Substitutions in a minibinder against a DUF4326 domain-containing protein

The target was a DUF4326 domain-containing protein from Pseudomonadota: MTPQRIVLSRRAGFDLQALSHALNGLPAQSVARPGRWGNPFTIDDVVAELGVDGAKAQAEAVARYSRWVRGELVMERAPPALEEIRAALAGRNLACWCKAGTPCHADTLIALANA

The starting design was a helical minibinder of 67 residues: SRSEERKEWLMMMEVYDKYYEKMDKLKDEVDTMSEEEALRKMLEKKKELPEKDREGFLLFIKFFLEL

Predicted starting complex, target first:
Amino acid sequence: MTPQRIVLSRRAGFDLQALSHALNGLPAQSVARPGRWGNPFTIDDVVAELGVDGAKAQAEAVARYSRWVRGELVMERAPPALEEIRAALAGRNLACWCKAGTPCHADTLIALANA
Amino acid sequence: SRSEERKEWLMMMEVYDKYYEKMDKLKDEVDTMSEEEALRKMLEKKKELPEKDREGFLLFIKFFLEL
């Protein structure tokens, strides 16, 4: 099965692993901030820097994440290496708070981990 | 400000990296809890860390709650 995004929820009874297995038989991994898989490029930073609305800021934050993991954008901390991404995230559904159908760095990680 | 948030994020990640297996497990557990339960769990885990690492862990809680 092809790994998919999962939208996290704080609703009582939400069980990430049960939902992931029911979806396509794969285990899940959260990639939301905070944590080593989180996107360090926040929507608030992009809004403050560029003065764009939230939807454009979300898309830009994800674009920055993609450039960062490809080595095309440098910051104080190095991105996860491709080998780390593949070892930890291949064959897993990736969960984040981003609404379905909106840009998310989880899409970048799914593509890199399962290429 | 952006530089302050970036400094805080880097401080948090130093602690996260040091204990990454424990932190990854904690993250998976708390992402599916209520905020109250998640906070209680995270404060409990803070007590398991050496005092020198607790400041960075508090930043993990801050970023989790988006404060």

The site centered on target P34 and G35, with the arginines R33, R36 and R77 around them. It extended to target R10, Q29 and S30 and to the acidic D45 and E76. The binder met it mainly through helix 1, with phenylalanines from helix 3 resting on target P34. All structures and outcomes here were computed predictions, not laboratory measurements. Each design was compared with the working design, the best one up to that point.

E to K at position 35 left the design about as good a predicted binder as before. Both side chains, on helix 2, lay against target R10, and binder E5 gained a salt bridge to target R33. Charge at position 35 seemed to matter little.

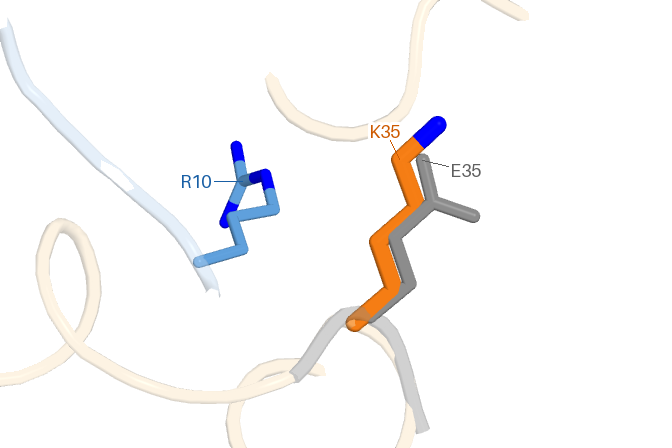
E to K at position 35 beside target R10, with the old side chain gray, the new one orange and the target blue. In every panel, a dashed line is a polar contact in that particular model; the text counts only contacts that most of the models share.

K to T at position 27 gave a far poorer predicted binder. From helix 1, the lysine had hydrogen bonded to target S30 and the backbone of A32 and P34, while lying against P34. Threonine was probably too short to do the same, and the variant had no reliable placement on the target.

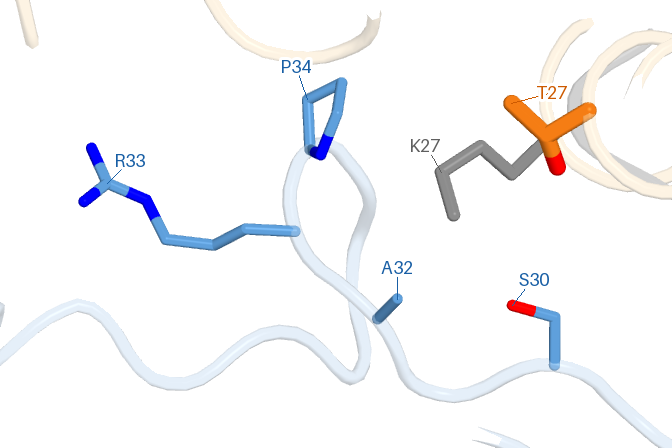
K to T at position 27, overlaid on the earlier pose, with target S30, A32, R33 and P34.

With D to V at position 24, the design was a much poorer predicted binder. This helix 1 aspartate had formed a salt bridge with target R36, which uncharged valine cannot make. That loss was the likely cause, though the new pose was uncertain.

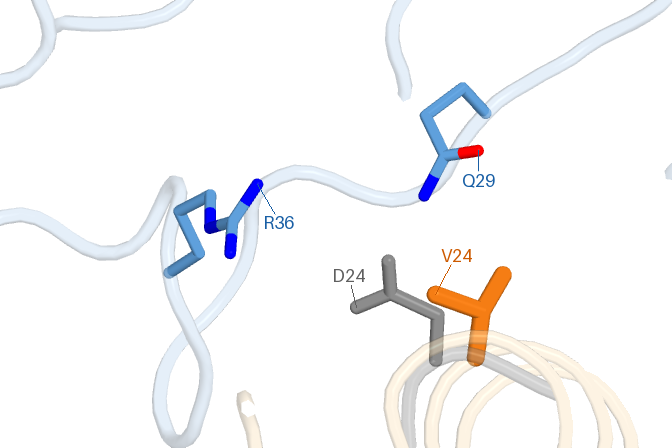
D to V at position 24, with target Q29 and R36.

M to V at position 13 also made a far poorer predicted binder. The methionine, on helix 1, had fitted against target G35, R36 and R77. No dependable complex emerged with valine, which has less reach and is less suited to a helix.

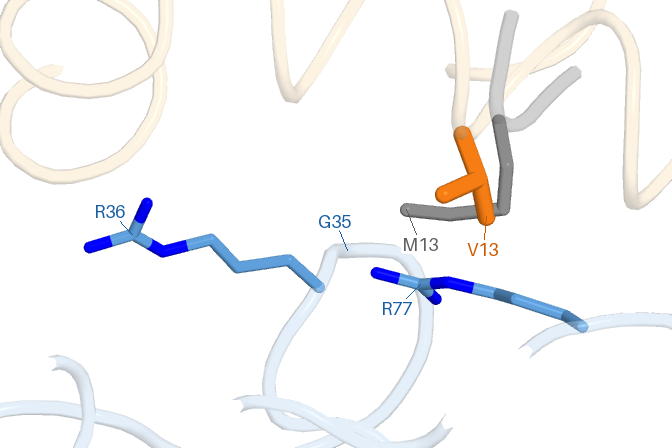
M to V at position 13, with target G35, R36 and R77.

The design with K to A at position 27 was a much poorer predicted binder and could not be placed with confidence. Alanine suits helices well, so the likelier problem was the loss of lysine's hydrogen bonds around target S30 and A32.

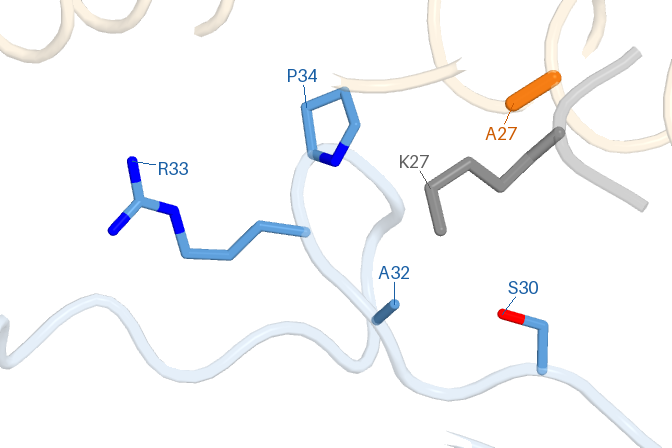
K to A at position 27, with target S30, A32, R33 and P34.

L to K at position 10 produced a poorer predicted binder. The leucine, on helix 1, had rested against target E76 and R77. A positive charge near R77 may have been unwelcome, but the variant's pose was too uncertain to show this.

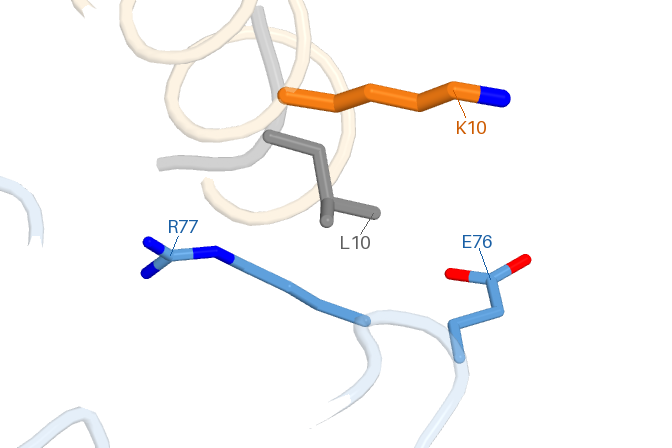
L to K at position 10, with target E76 and R77.

K to M at position 27 yielded a far poorer predicted binder, with no trustworthy pose. Methionine keeps much of lysine's length but lacks its charged amino group. Taken with threonine and alanine, it suggested that the target backbone and S30 called for that hydrogen-bonding tip.

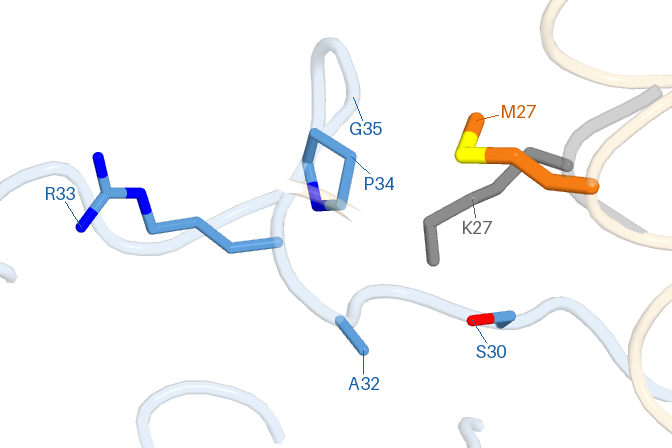
K to M at position 27, overlaid on the earlier pose, with target S30 and A32 through G35.

After D to Q at position 17, the design was a much poorer predicted binder. The aspartate, on helix 1, had made a salt bridge with target R77. Glutamine is polar but neutral, so the charge probably mattered, although the variant's own contacts were unresolved.

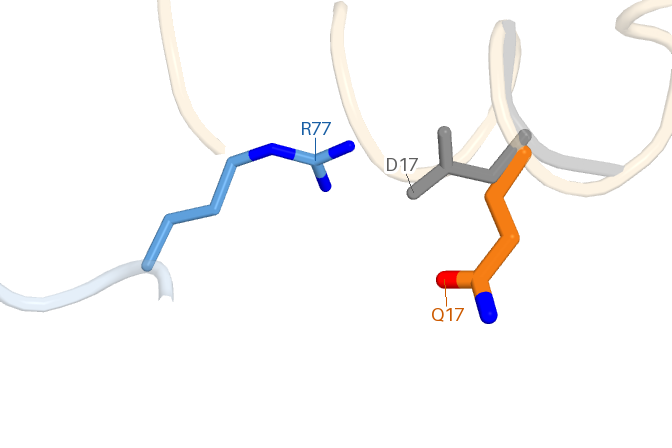
D to Q at position 17, overlaid on the earlier pose, with target R77.

M to Q at position 13 gave a poorer predicted binder, again without a settled pose. The drop was smaller than with valine, perhaps because glutamine kept the length, though not the hydrophobic character, that methionine brought to target G35, R36 and R77.

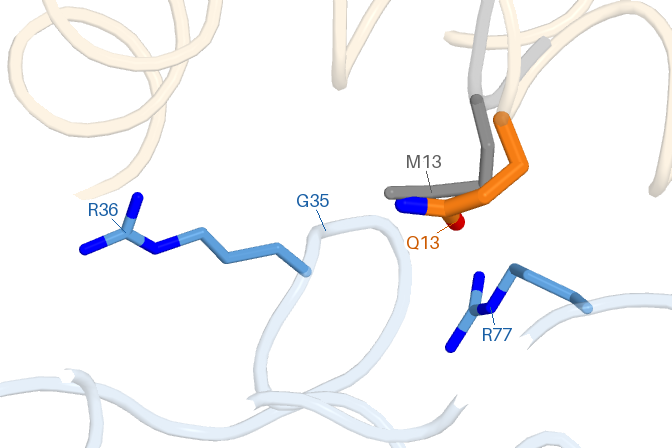
M to Q at position 13, with target G35, R36 and R77.

E to D at position 36 made neither a better nor a poorer predicted binder. The substitution kept the charge at this helix 2 position, and neither residue was in lasting contact with the target.

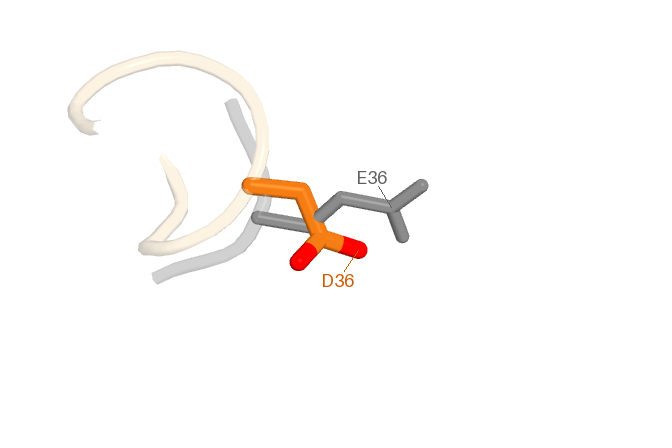
E to D at position 36, with no target residue close enough to draw.

W to D at position 9 resulted in a far poorer predicted binder. The tryptophan, on helix 1, had pressed against target P40, M75 and R77. A small, charged aspartate presumably could not replace that broad ring surface, and where the variant sat was unclear.

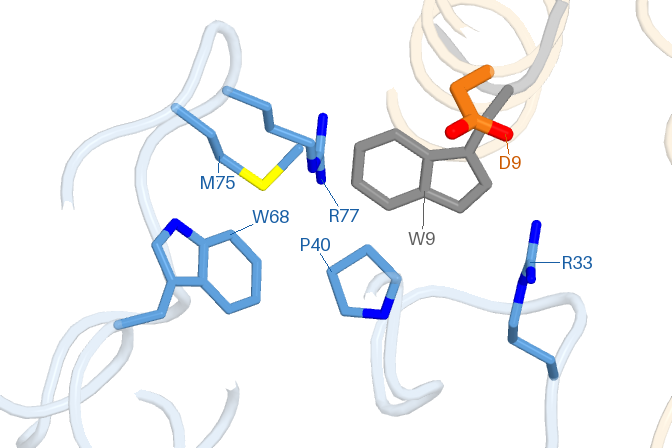
W to D at position 9, overlaid on the earlier pose, with target R33, P40, W68, M75 and R77.

E to Q at position 35 gave a comparable predicted binder. Glutamine lay against target R10 just as glutamate and lysine had, further evidence that this contact was indifferent to charge. The starting sequence remained the working design.

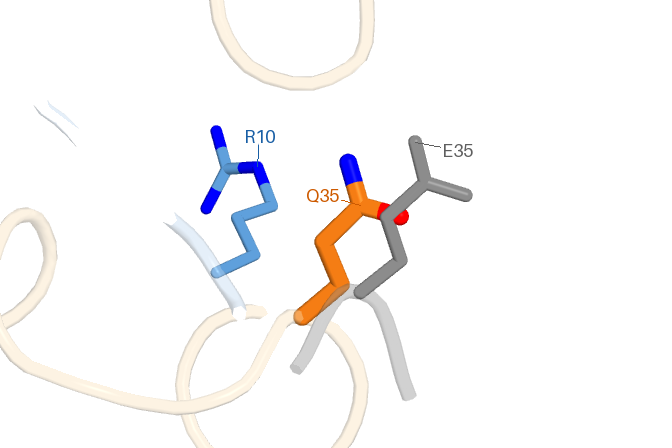
E to Q at position 35, with target R10.

W to Y at position 9 made a far better predicted binder, which became the working design. Where tryptophan had touched target P40, M75 and R77, tyrosine lay against R33 and P34. The gain came even though binder M13 lost contact with target R36 and binder K27 lost its hydrogen bond to target S30. Given the aspartate result, the position seemed to favor an aromatic ring, with the smaller ring fitting better at the center of the site.

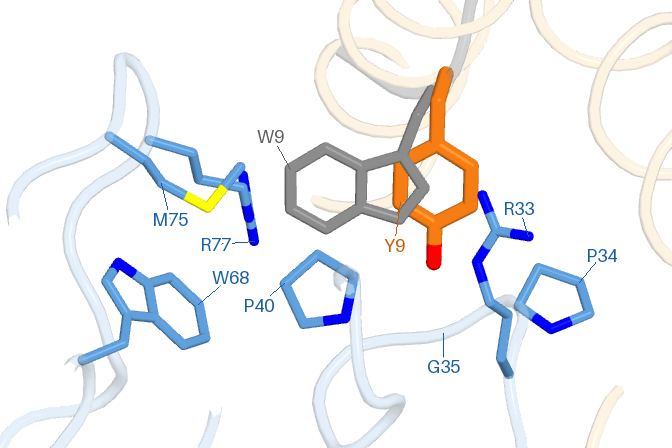
W to Y at position 9, with target residues including R33, P34, P40, M75 and R77.

With D to E at position 31, the design was a better predicted binder, and the substitution was carried forward alongside Y9. The helix 1 glutamate kept aspartate's hydrogen bond to target S30 and added a backbone hydrogen bond with target R10, perhaps through its longer reach. Binder R2 gained a hydrogen bond to target T42 and binder K27 met target G35, while binder V30 and F64 lost their contacts with target R10.

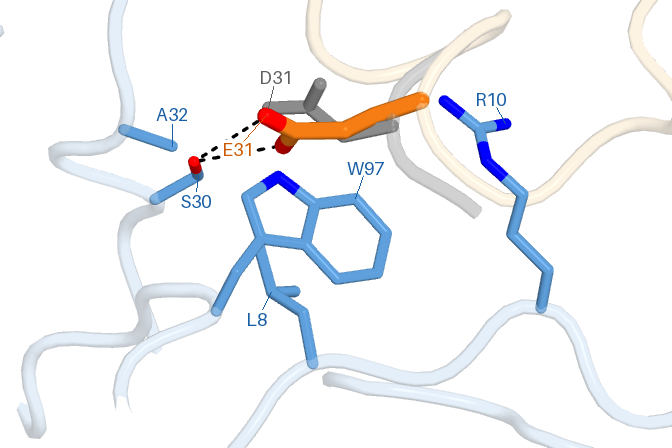
D to E at position 31, with target L8, R10, S30, A32 and W97.

R to W at position 2 gave a poorer predicted binder. At the start of helix 1, the arginine had hydrogen bonded to target T42, lain against D44 and formed a salt bridge with D45. Tryptophan only grazed D45 and was probably a poor match for this acidic patch. A new contact between binder Y9 and target P40 did not make up the difference.

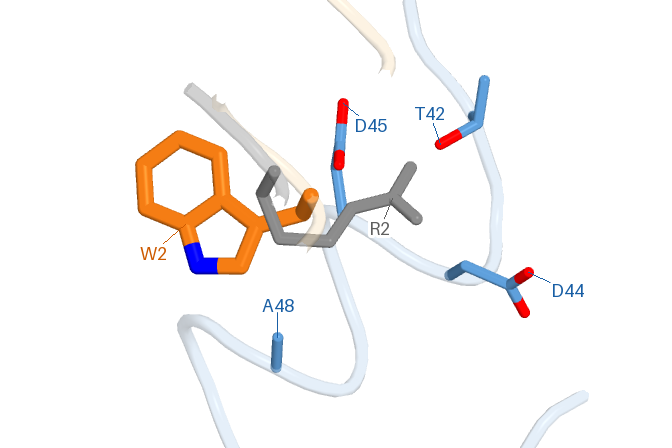
R to W at position 2, with target T42, D44, D45 and A48.

The design with L to Q at position 67 was a better predicted binder and took over as the working design. Leucine, in the binder's C-terminal loop, had made no consistent contact. Glutamine formed a backbone hydrogen bond with target R10 and rested against target R33, suggesting that a polar residue suited this arginine-lined edge.

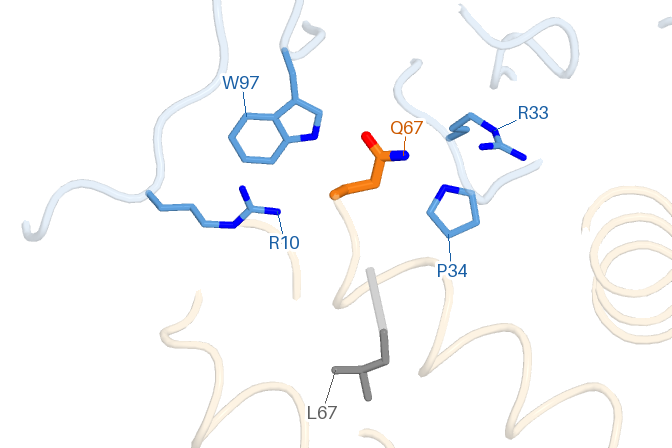
L to Q at position 67, with the old binder overlaid on the new pose, beside target R10, R33, P34 and W97.

E to R at position 31 produced a far poorer predicted binder. Arginine traded glutamate's hydrogen bond to target S30 for contacts with target L8, S9 and W97. Binder D24 lost its salt bridge to target R36, and binder K27 lost its bond to target S30 and its packing against P34, though it gained a bond to the P34 backbone. Binder R2 and L10 gained packing against target D45 and R77, respectively. The large, positive side chain may have shifted helix 1 away from its polar partners.

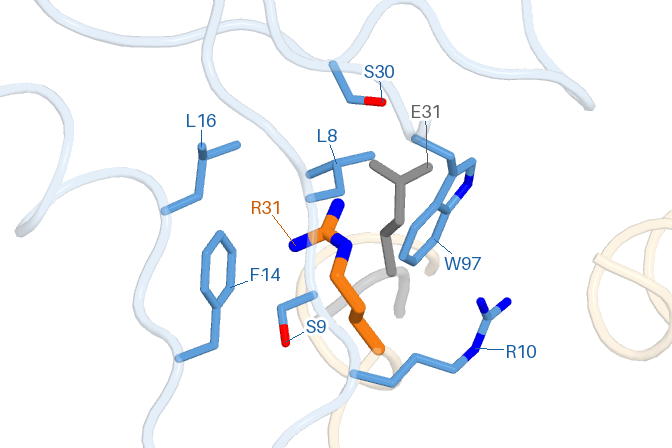
E to R at position 31, with target residues including L8, S9, R10, S30 and W97.

M to L at position 42 left an essentially equivalent predicted binder and was not kept. Neither hydrophobic side chain at this helix 2 position engaged the target in a sustained way.

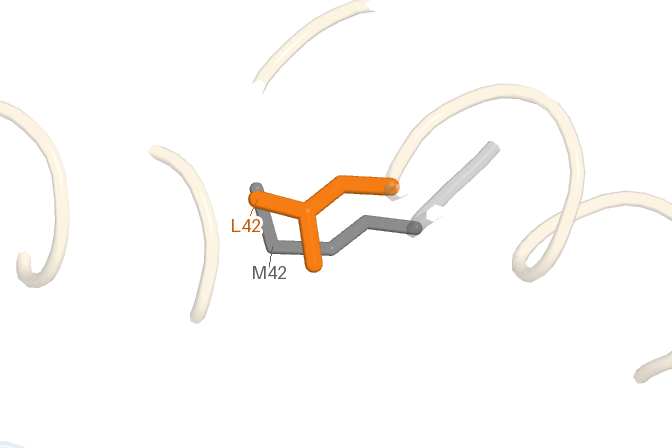
M to L at position 42, with no target residue close enough to draw.

Q to Y at position 67 made a much poorer predicted binder. Tyrosine kept the backbone hydrogen bond with target R10 and the contact with R33, and also reached target W97. Binder R2 lost its hydrogen bond to target T42, but the contacts did not readily explain so large a drop.

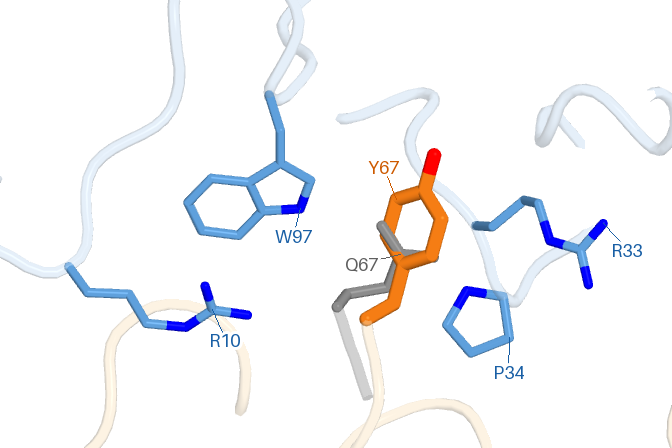
Q to Y at position 67, with target R10, R33, P34 and W97.

The best design overall combined W to Y at position 9, D to E at position 31 and L to Q at position 67, and was a far better predicted binder than the start, with a confidently modelled interface: SRSEERKEYLMMMEVYDKYYEKMDKLKDEVETMSEEEALRKMLEKKKELPEKDREGFLLFIKFFLEQ

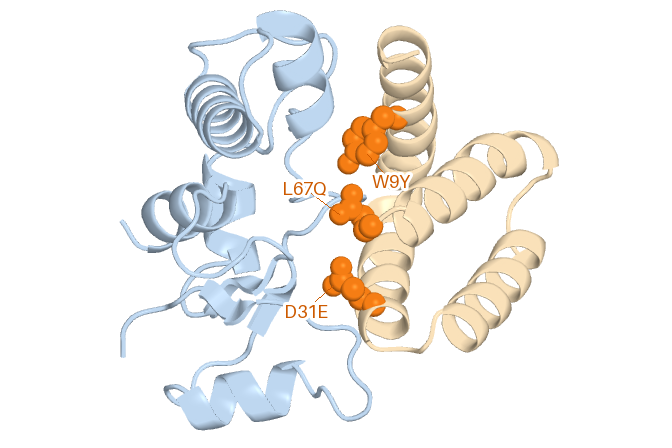
The whole final complex, with the target pale blue, the binder pale orange and the side chains that differ from the start as orange spheres.

The predictions favored a helix 1 whose charged side chains matched the target. Binder D17 and D24 paired with target R77 and R36, and binder R2 and R6 faced the acidic patch at target D44 and D45. Position 27 called for lysine, bonding to target S30 and the A32 backbone, and position 31 did best with glutamate.

For packing, they favored tyrosine at binder position 9 against target R33 and P34, leucine at 10 and methionine at 13, with glutamine at 67 beside target R10 and R33. Binder M12, Y16, Y20, F60, F63 and F64 also covered target P34 through R36, though none was varied. Binder positions 35, 36 and 42 tolerated the substitutions tried. The predictions argued against neutralizing binder D17 or D24, replacing K27, shortening M13, putting charge at 9 or 10 or a polar residue at 13, and placing arginine at 31 or a bulky aromatic at 2 or 67.